# Mutating an antibody against YazB

The target was the putative HTH-type transcriptional regulator YazB from Bacillales.

Target sequence: MDAYALARRIRAFRKLKGYTQSELADSLGVSIGVLGAIERGTRKPDVQMLKRVSDVLGIDYEELTDTTNGEKG

Starting antibody Fv, each chain numbered sequentially: VH: EVQLVQSGAEVKKPGASVKVSCKASGYTFTDYNMHWVRQAPGQGLEWIGGIDPGYGNTKYRRKFQGRVTMTADTSTSTVYMELSSLRSEDTAVYYCTRTRGYYANSALGYWGQGTLVTVSS VL: DVQVTQSPSSLSASVGDRVTITCRSSQSIPEKYSNRGLSWYLHKPGKAPQLLIYGTSKRASGVPDRFSGSGSGTDFTLTISSLQPEDFATYYCLQTDSSLFTFGQGTKVEIK

This is the structural model for those sequences.
């Protein structure tokens, strides 16, 4: 999985759902610094963190982790 | 099936400490946060704090900060809550409770059977 | 700190009655929090609490459809459409938004 493509998707979905970094970090139980690193691609989220992101944002895990980036739609 | 099994009742003197255990089964222990909630006689439910056993983070209600420590042992799938400097006001039933969802601020979906801690002179 | 106030503190009702309990939070719950809105719990003496409603209006697994939740912003309601003998208990709302886990003070539902 391309960490930078995943990072950009996480940031895009967070913004789409109207979450600030502070709000999402609080829901995930991590610092803003950790979320920032994940969204920049400098820290790779594990499967547990990806499950949390998908649950908080109300999107399917497969939709979140689809790094083809909506090329078909 | 999700199960949370707590250690047995404790009787303590003021000034002592108590450590309550909560053994989890039926799910991936590190995927969900665990919280502690108590109920003193004649009172409502009171949140004490929580722990993320996957990342090790803890968060405590301000009034317990400095007196409570929550830990997790992933090898035994067990969460502990230690409350120090006990007072008579700490007499309560203590519950461990697991979040319904993966995220930190999820509702509290599963509950242990409770542990009565009695603090008396 | 967030204040959460339930109303009423207690009520008496008969089997078959419609029961309504309200919860008011001093802090608004953002609508975007579809899964982490206000939650409701049932608690009987000598038993562990039981989650009834999460995300303001979603029933937890195995909870009968006579239990429903509604509300937005600062004002929330739990409704029991037809009270059953097993529903005599104390009910609590919980706000878990941000870093604050705050229970309401409870509503005791007693047999008339």
């Amino acid at each position: 999985m391309d960490a930078y493509a995943l990072a950009r998707r996480i940031r895009a979905f967070r913004k789409l759902k109207g979450y600030t970094q502070s709000e999402l970090a609080d829901s995930l139980g991590v610092s803003i610094g950790v979320l920032g690193a994940i969204e920049r691609g400098t820290r790779k989220p594990d499967v547990q963190m990806l499950k949390r992101v998908s649950d908080v944002l109300g999107i399917d895990y497969e939709e979140l982790t689809d790094t083809t980036n909506g090329e078909k739609g | 099936e999700v199960q949370l099994v707590q250690s047995g009742a404790e009787v303590k003197k003021p000034g002592a400490s108590v450590k309550v255990s909560c053994k989890a089964s039926g799910y991936t222990f590190t995927d969900y946060n665990m919280h502690w909630v108590r109920q003193a006689p004649g009172q409502g439910l009171e949140w004490i704090g929580g722990i993320d056993p996957g990342y090790g983070n803890t968060k405590y209600r301000r009034k317990f900060q400095g007196r409570v420590t929550m830990t997790a042992d992933t090898s035994t799938s067990t969460v502990y809550m230690e409350l120090s400097s006990l007072r008579s006001e700490d007499t309560a039933v203590y519950y461990c409770t697991r979040t319904r969802g993966y995220y930190a601020n999820s509702a509290l979906g599963y509950w242990g059977q409770g542990t009565l801690v009695t603090v008396s002179s | 700190d967030v204040q959460v106030t339930q109303s009423p503190s207690s009520l008496s009702a008969s089997v078959g009655d419609r029961v309504t309990i309200t919860c008011r939070s001093s802090q608004s719950i953002p609508e975007k929090y579809s899964n982490r809105g206000l939650s409701w719990y049932l608690h009987k003496p000598g038993k562990a609490p039981q989650l009834l409603i999460y995300g303001t209006s979603k029933r937890a697994s195995g909870v009968p459809d006579r239990f429903s939740g509604s509300g937005s912003g600062t004002d929330f309601t739990l409704t029991i459409s037809s009270l059953q003998p097993e529903d005599f208990a104390t009910y609590y709302c919980l706000q878990t938004d941000s870093s604050l886990f705050t229970f309401g003070q409870g509503t005791k539902v007693e047999i008339k």

All structures and mutation effects described here came from computation, not from experiment.

## Round 1: heavy-chain Y102I, light-chain T96D

Heavy-chain Y102I with light-chain T96D was predicted to weaken binding relative to the starting design, our first parent. Heavy-chain Tyr102 had rested against target Lys51, Arg52 and Asp55, its backbone hydrogen-bonding to the last two, while light-chain Thr96 had no lasting contact. Isoleucine may have covered that helical surface less well, but the variant could not be placed reliably.

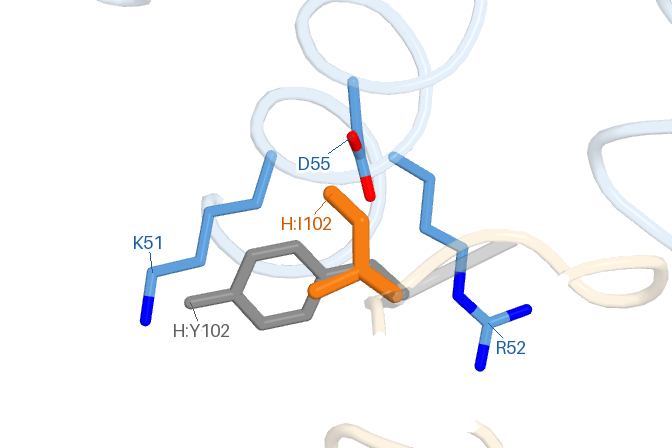
Heavy-chain Y102I is overlaid on the parent's pose, with the old side chain gray, the new one orange, and target Lys51, Arg52 and Asp55 blue. In every panel, a dashed line is a polar contact in that particular model; the description keeps to bonds found in a majority of the models.

## Round 2: heavy-chain N57H and Y103K, light-chain S98Y

Heavy-chain N57H and Y103K with light-chain S98Y came out behind in the prediction. In the parent, heavy-chain Asn57 hydrogen-bonded to the target's Gly29 backbone, heavy-chain Tyr103 covered target Asp55 and Val56, and light-chain Ser98 grazed target Asp26. Lysine plausibly made a poorer cover for valine, although the new contacts were uncertain.

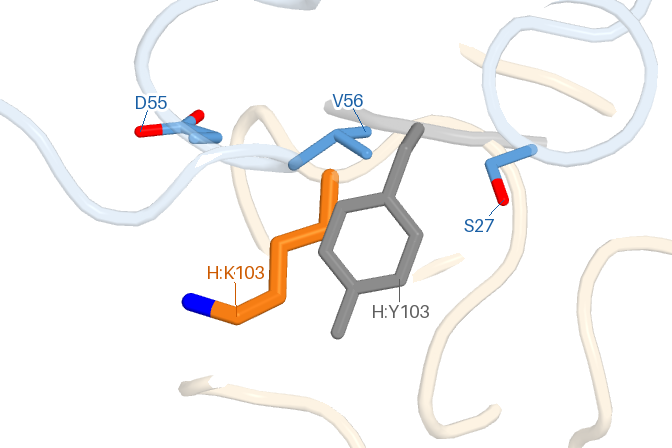
Heavy-chain Y103K appears with target Ser27, Asp55 and Val56.

## Round 3: heavy-chain Y102I, light-chain P30S

Pairing heavy-chain Y102I with light-chain P30S was computed to be unfavorable. Light-chain Pro30 had no steady partner on the target. No dependable structure emerged, but two setbacks sharing Y102I cast suspicion on the lost tyrosine packing.

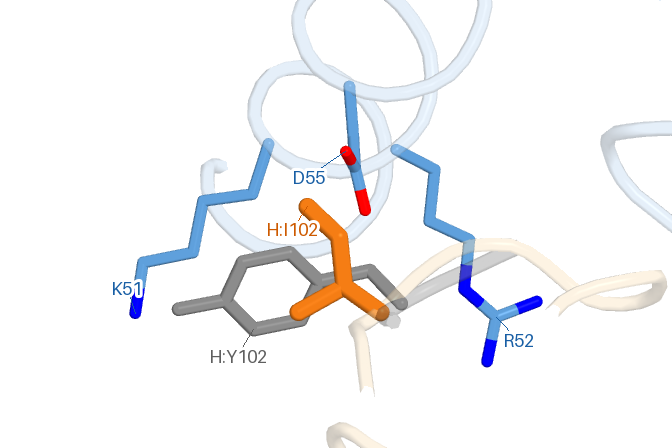
Heavy-chain Y102I is overlaid on the parent's pose beside target Lys51, Arg52 and Asp55.

## Round 4: heavy-chain Y102N, light-chain S98L

With heavy-chain Y102N and light-chain S98L, the modelled interaction got weaker. Small, polar asparagine probably offered less surface than tyrosine to the long side chains of target Lys51 and Arg52. The geometry was unresolved, and the leucine's share was unknown.

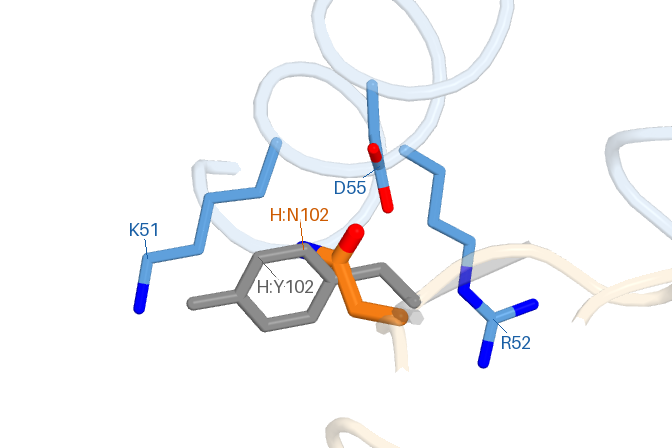
Heavy-chain Y102N is superimposed on the parent near target Lys51, Arg52 and Asp55.

## Round 5: heavy-chain Y102K, light-chain K32Y

The prediction put heavy-chain Y102K with light-chain K32Y behind the parent. Light-chain Lys32 had formed a salt bridge with target Glu23 and a hydrogen bond to the target's Gly18 backbone. The new heavy-chain lysine may have been repelled by target Lys51 and Arg52, though no trustworthy structure showed this.

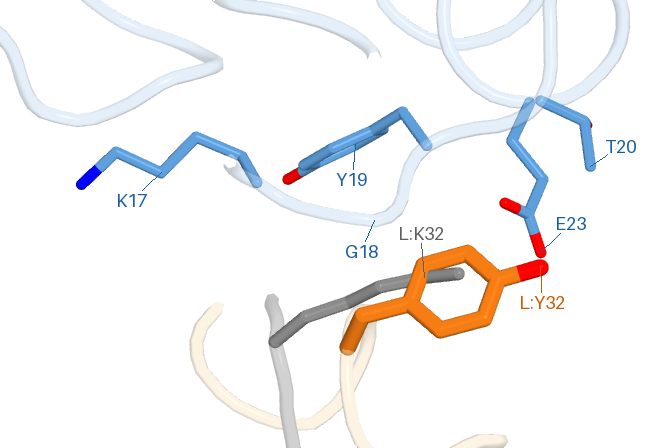
Light-chain K32Y is overlaid on the parent's pose near target Gly18, Tyr19 and Glu23.

## Round 6: light-chain R36Y and S98M

Light-chain R36Y and S98M were predicted to weaken binding. Light-chain Arg36 had made a salt bridge with target Asp26 and a hydrogen bond to target Ser27. The new arrangement was unclear, but neutral tyrosine could not supply that charge pairing, a possible reason for the loss.

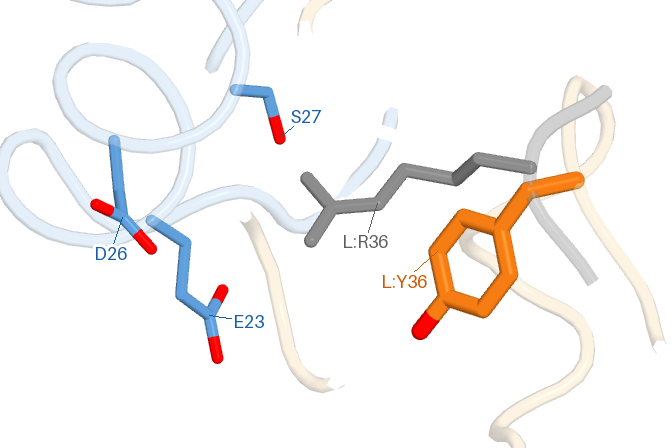
Light-chain R36Y is shown with target Glu23, Asp26 and Ser27.

## Round 7: heavy-chain N57G, K59E and Y103D

Together, heavy-chain N57G, K59E and Y103D were computed to be unfavorable. They removed the amide that bonded to target Gly29, a lysine without steady contacts, and the ring over target Asp55 and Val56. Placing aspartate near another aspartate may have added repulsion, although the variant's position was doubtful.

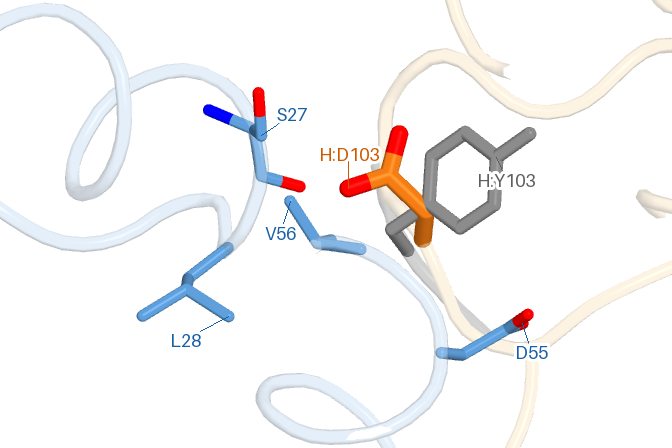
Heavy-chain Y103D is superimposed on the parent near target Ser27, Asp55 and Val56.

## Round 8: heavy-chain Y103K and A104Y

Heavy-chain Y103K and A104Y made the modelled interaction weaker. Heavy-chain Ala104 had met target Ser27 through a backbone-to-backbone hydrogen bond, which required no particular side chain. Without a reliable structure, the repeated loss of heavy-chain Tyr103 was a suspect rather than a proven cause.

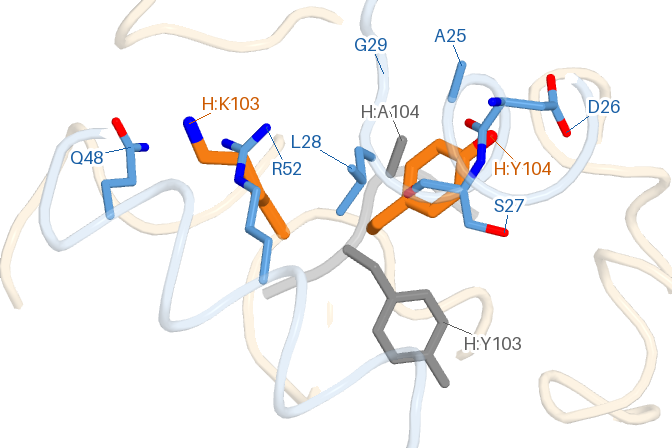
Heavy-chain A104Y and Y103K are overlaid on the parent's pose near target Asp26, Ser27 and Arg52.

## Round 9: light-chain K32S and S34P

Light-chain K32S and S34P came out ahead in the prediction, and both were carried into the new parent. Neither new residue touched the target steadily, and the lysine's bonds to target Gly18 and Glu23 disappeared.

Elsewhere, target Ser27 gained packing from heavy-chain Tyr103 and a hydrogen bond from heavy-chain Asn105. Light-chain Arg36 released that serine and settled against target Tyr19. Proline restricts the backbone, so a reshaped light-chain loop may have seated its neighbours better, but neither mutation was tested alone.

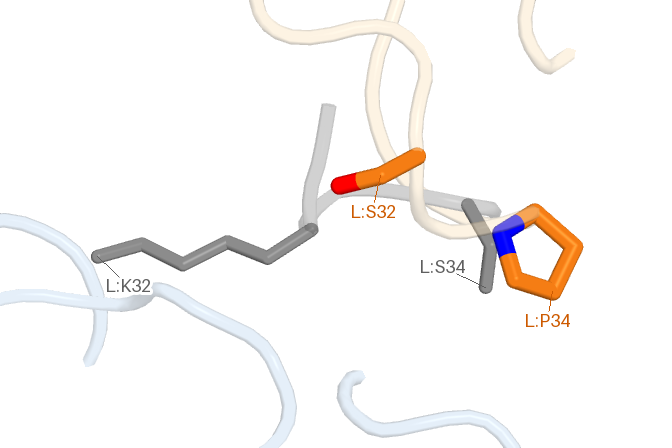
Light-chain K32S and S34P are shown with the old binder laid onto the new pose.

## Round 10: heavy-chain T30Q, light-chain N35F and R36N

Heavy-chain T30Q with light-chain N35F and R36N fell far behind the new parent in the prediction. The heavy-chain Thr30 backbone had bonded to target Gln48. Light-chain Asn35 had bonded to the target's Asp55 backbone, and light-chain Arg36 had lain against target Tyr19 while pairing with Glu23. Losing those light-chain contacts plausibly hurt, though what replaced them was uncertain.

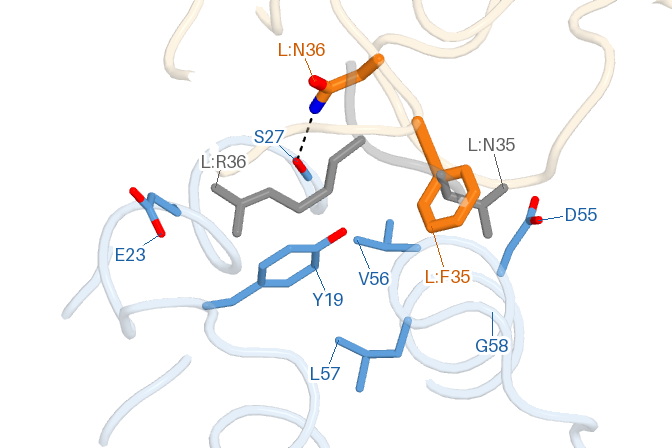
Light-chain N35F and R36N appear with target Tyr19, Glu23, Asp55 and Val56.

## Round 11: heavy-chain N57Y, light-chain S98G

Heavy-chain N57Y with light-chain S98G was predicted to weaken binding greatly. Light-chain Ser98 had no stable contact in this parent, so suspicion fell on the asparagine's hydrogen bond to target Gly29. A short amide suits an exposed loop backbone, but the variant was too poorly defined to confirm that explanation.

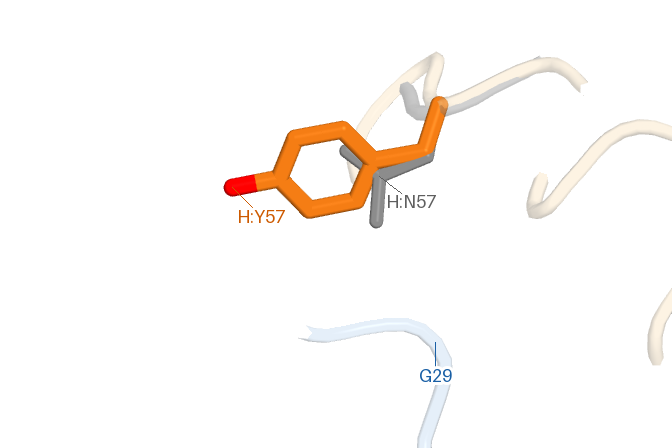
Heavy-chain N57Y is superimposed on the parent beside target Gly29.

## Round 12: heavy-chain D52Y and G101Q, light-chain Y33E

The modelled interaction got much weaker with heavy-chain D52Y and G101Q plus light-chain Y33E. Heavy-chain Asp52 had paired with target Arg52, heavy-chain Gly101 had brushed target Asp55, and light-chain Tyr33 had packed and hydrogen-bonded at target Gly18. Crowding or lost packing could have contributed, and the uncertain structure did not distinguish them.

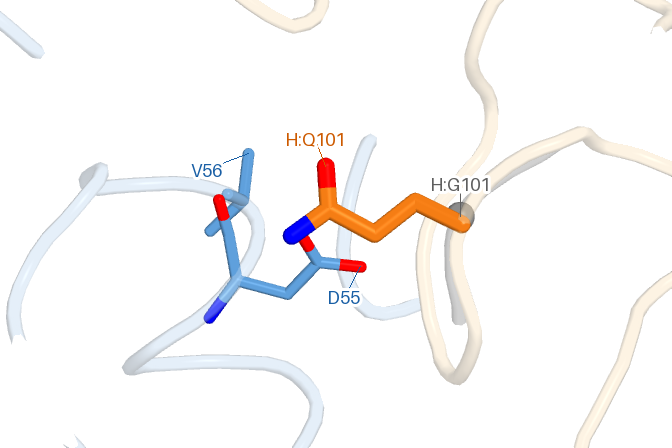
Heavy-chain G101Q is overlaid on the parent's pose near target Asp55 and Val56.

## Round 13: heavy-chain Y103L and N105Q

Heavy-chain Y103L and N105Q were computed to be strongly unfavorable. The tyrosine had spanned target Ser27, Asp55 and Val56, and the asparagine had hydrogen-bonded to the same serine. New contacts could not be assigned, but keeping a hydrophobic group and an amide was insufficient, suggesting that shape and reach mattered.

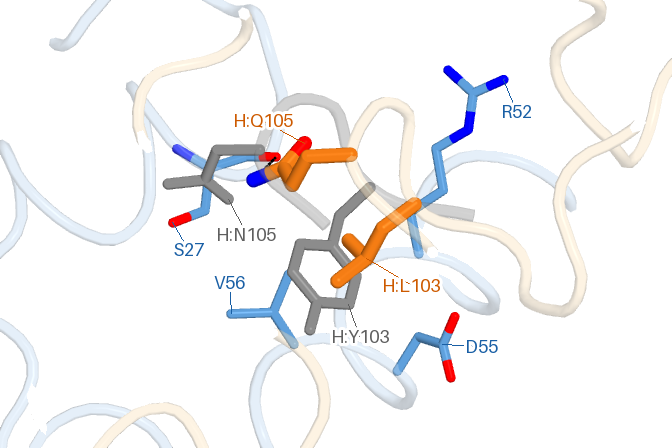
Heavy-chain Y103L and N105Q appear with target Ser27, Asp55 and Val56.

## Round 14: heavy-chain T30L and D31T

Heavy-chain T30L and D31T came out behind in the prediction. Heavy-chain Thr30 had used its backbone to reach target Gln48, whereas heavy-chain Asp31 had formed a salt bridge with target Lys51. The lost charge seemed the likelier cost, though the variant had no well-defined placement.

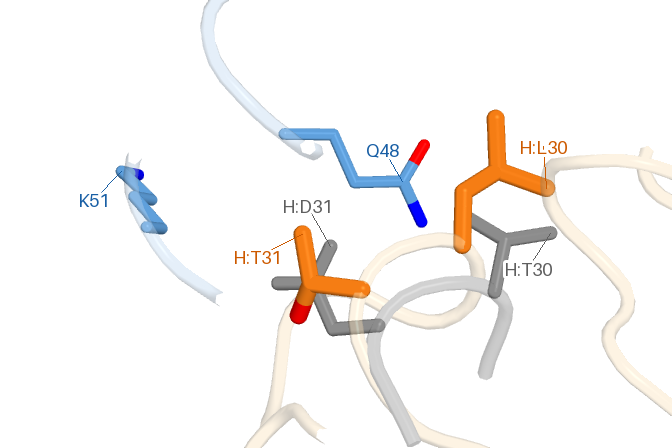
Heavy-chain T30L and D31T are shown with target Gln48 and Lys51.

## Round 15: heavy-chain Y55S and Y102L

Predicted binding weakened sharply with heavy-chain Y55S and Y102L. Heavy-chain Tyr55 had lain against target Gln48, Met49 and Arg52, hydrogen-bonding to target Asp46 and the Met49 backbone. Removing both rings probably stripped packing from around target Arg52, although the resulting complex was unresolved.

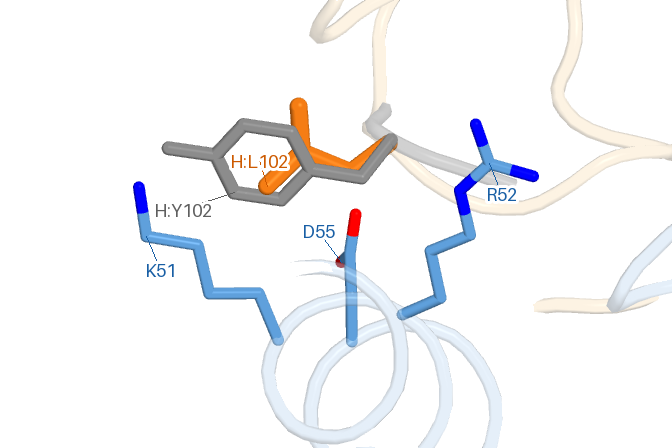
Heavy-chain Y102L is superimposed on the parent near target Lys51, Arg52 and Asp55.

## Round 16: heavy-chain N33F, D52N and A104R

Heavy-chain N33F, D52N and A104R were predicted to strengthen binding greatly, and all three joined the parent. Where asparagine had only grazed target Arg52, heavy-chain Phe33 packed against it and target Gly29. Heavy-chain Arg104 kept the backbone bond to target Ser27 and added a salt bridge to target Asp26, plus a hydrogen bond to that residue's backbone.

Meanwhile, heavy-chain Asn52 gave up the salt bridge to target Arg52, and heavy-chain Tyr55 lost both hydrogen bonds and its packing against target Gln48. The new packing and charge pairing apparently outweighed these losses, though no single mutation could be credited.

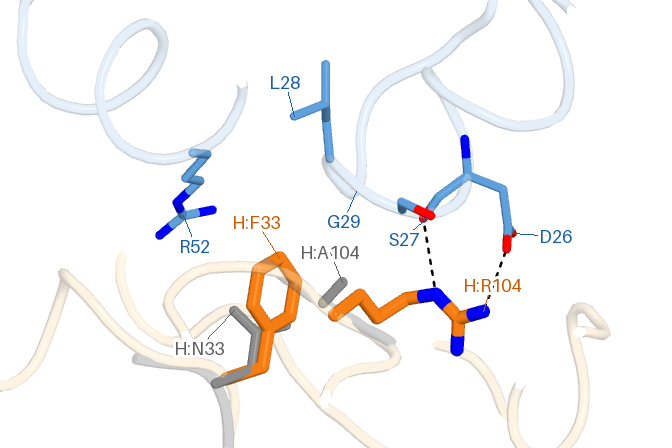
Heavy-chain A104R and N33F appear with target Asp26, Ser27, Gly29 and Arg52.

## Round 17: heavy-chain Y102F and R104S

Heavy-chain Y102F and R104S left the modelled interaction far weaker than the updated parent's. Phenylalanine kept the ring, whereas serine lacked the charge and reach that had engaged target Asp26. That pointed toward the arginine, but with paired mutations and no dependable structure, a role for the tyrosine hydroxyl remained possible.

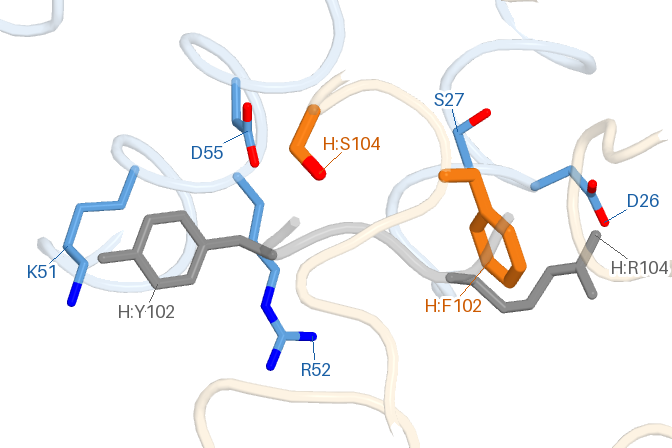
Heavy-chain Y102F and R104S are overlaid on the parent's pose near target Asp26, Ser27, Lys51, Arg52 and Asp55.

## Heavy-chain N33F, D52N and A104R with light-chain K32S and S34P

The best design came from round 16 and finished far ahead of the start in the prediction, with a confidently modelled interface.

Final sequence: VH: EVQLVQSGAEVKKPGASVKVSCKASGYTFTDYFMHWVRQAPGQGLEWIGGINPGYGNTKYRRKFQGRVTMTADTSTSTVYMELSSLRSEDTAVYYCTRTRGYYRNSALGYWGQGTLVTVSS VL: DVQVTQSPSSLSASVGDRVTITCRSSQSIPESYPNRGLSWYLHKPGKAPQLLIYGTSKRASGVPDRFSGSGSGTDFTLTISSLQPEDFATYYCLQTDSSLFTFGQGTKVEIK

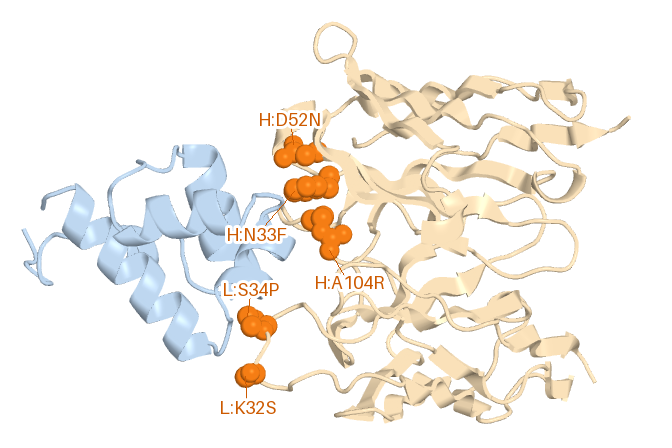
The final complex shows the target in pale blue and the binder in pale orange, with mutated side chains as orange spheres.

So what did YazB want from a binder? The predictions favored tyrosines at heavy-chain 102 and 103 against the target helix bearing Lys51, Arg52, Asp55 and Val56. They also favored a combination placing an aromatic ring at heavy-chain 33 against target Gly29 and Arg52, and arginine at heavy-chain 104 against target Asp26. Short amides at heavy-chain 57 and 105 bonded to target Gly29 and Ser27, while heavy-chain Thr30 and Asp31 engaged target Gln48 and Arg52. Light-chain Tyr33 and Arg36 covered target Tyr19, and light-chain Pro34 ended up against target Leu57 and Gly58.

The predictions discouraged replacing heavy-chain Tyr102, Tyr103, Asn57 or Arg104, or light-chain Arg36, though every such test included other mutations. They did not require keeping every salt bridge: both gains gave one up while adding contacts around target Asp26 or Ser27.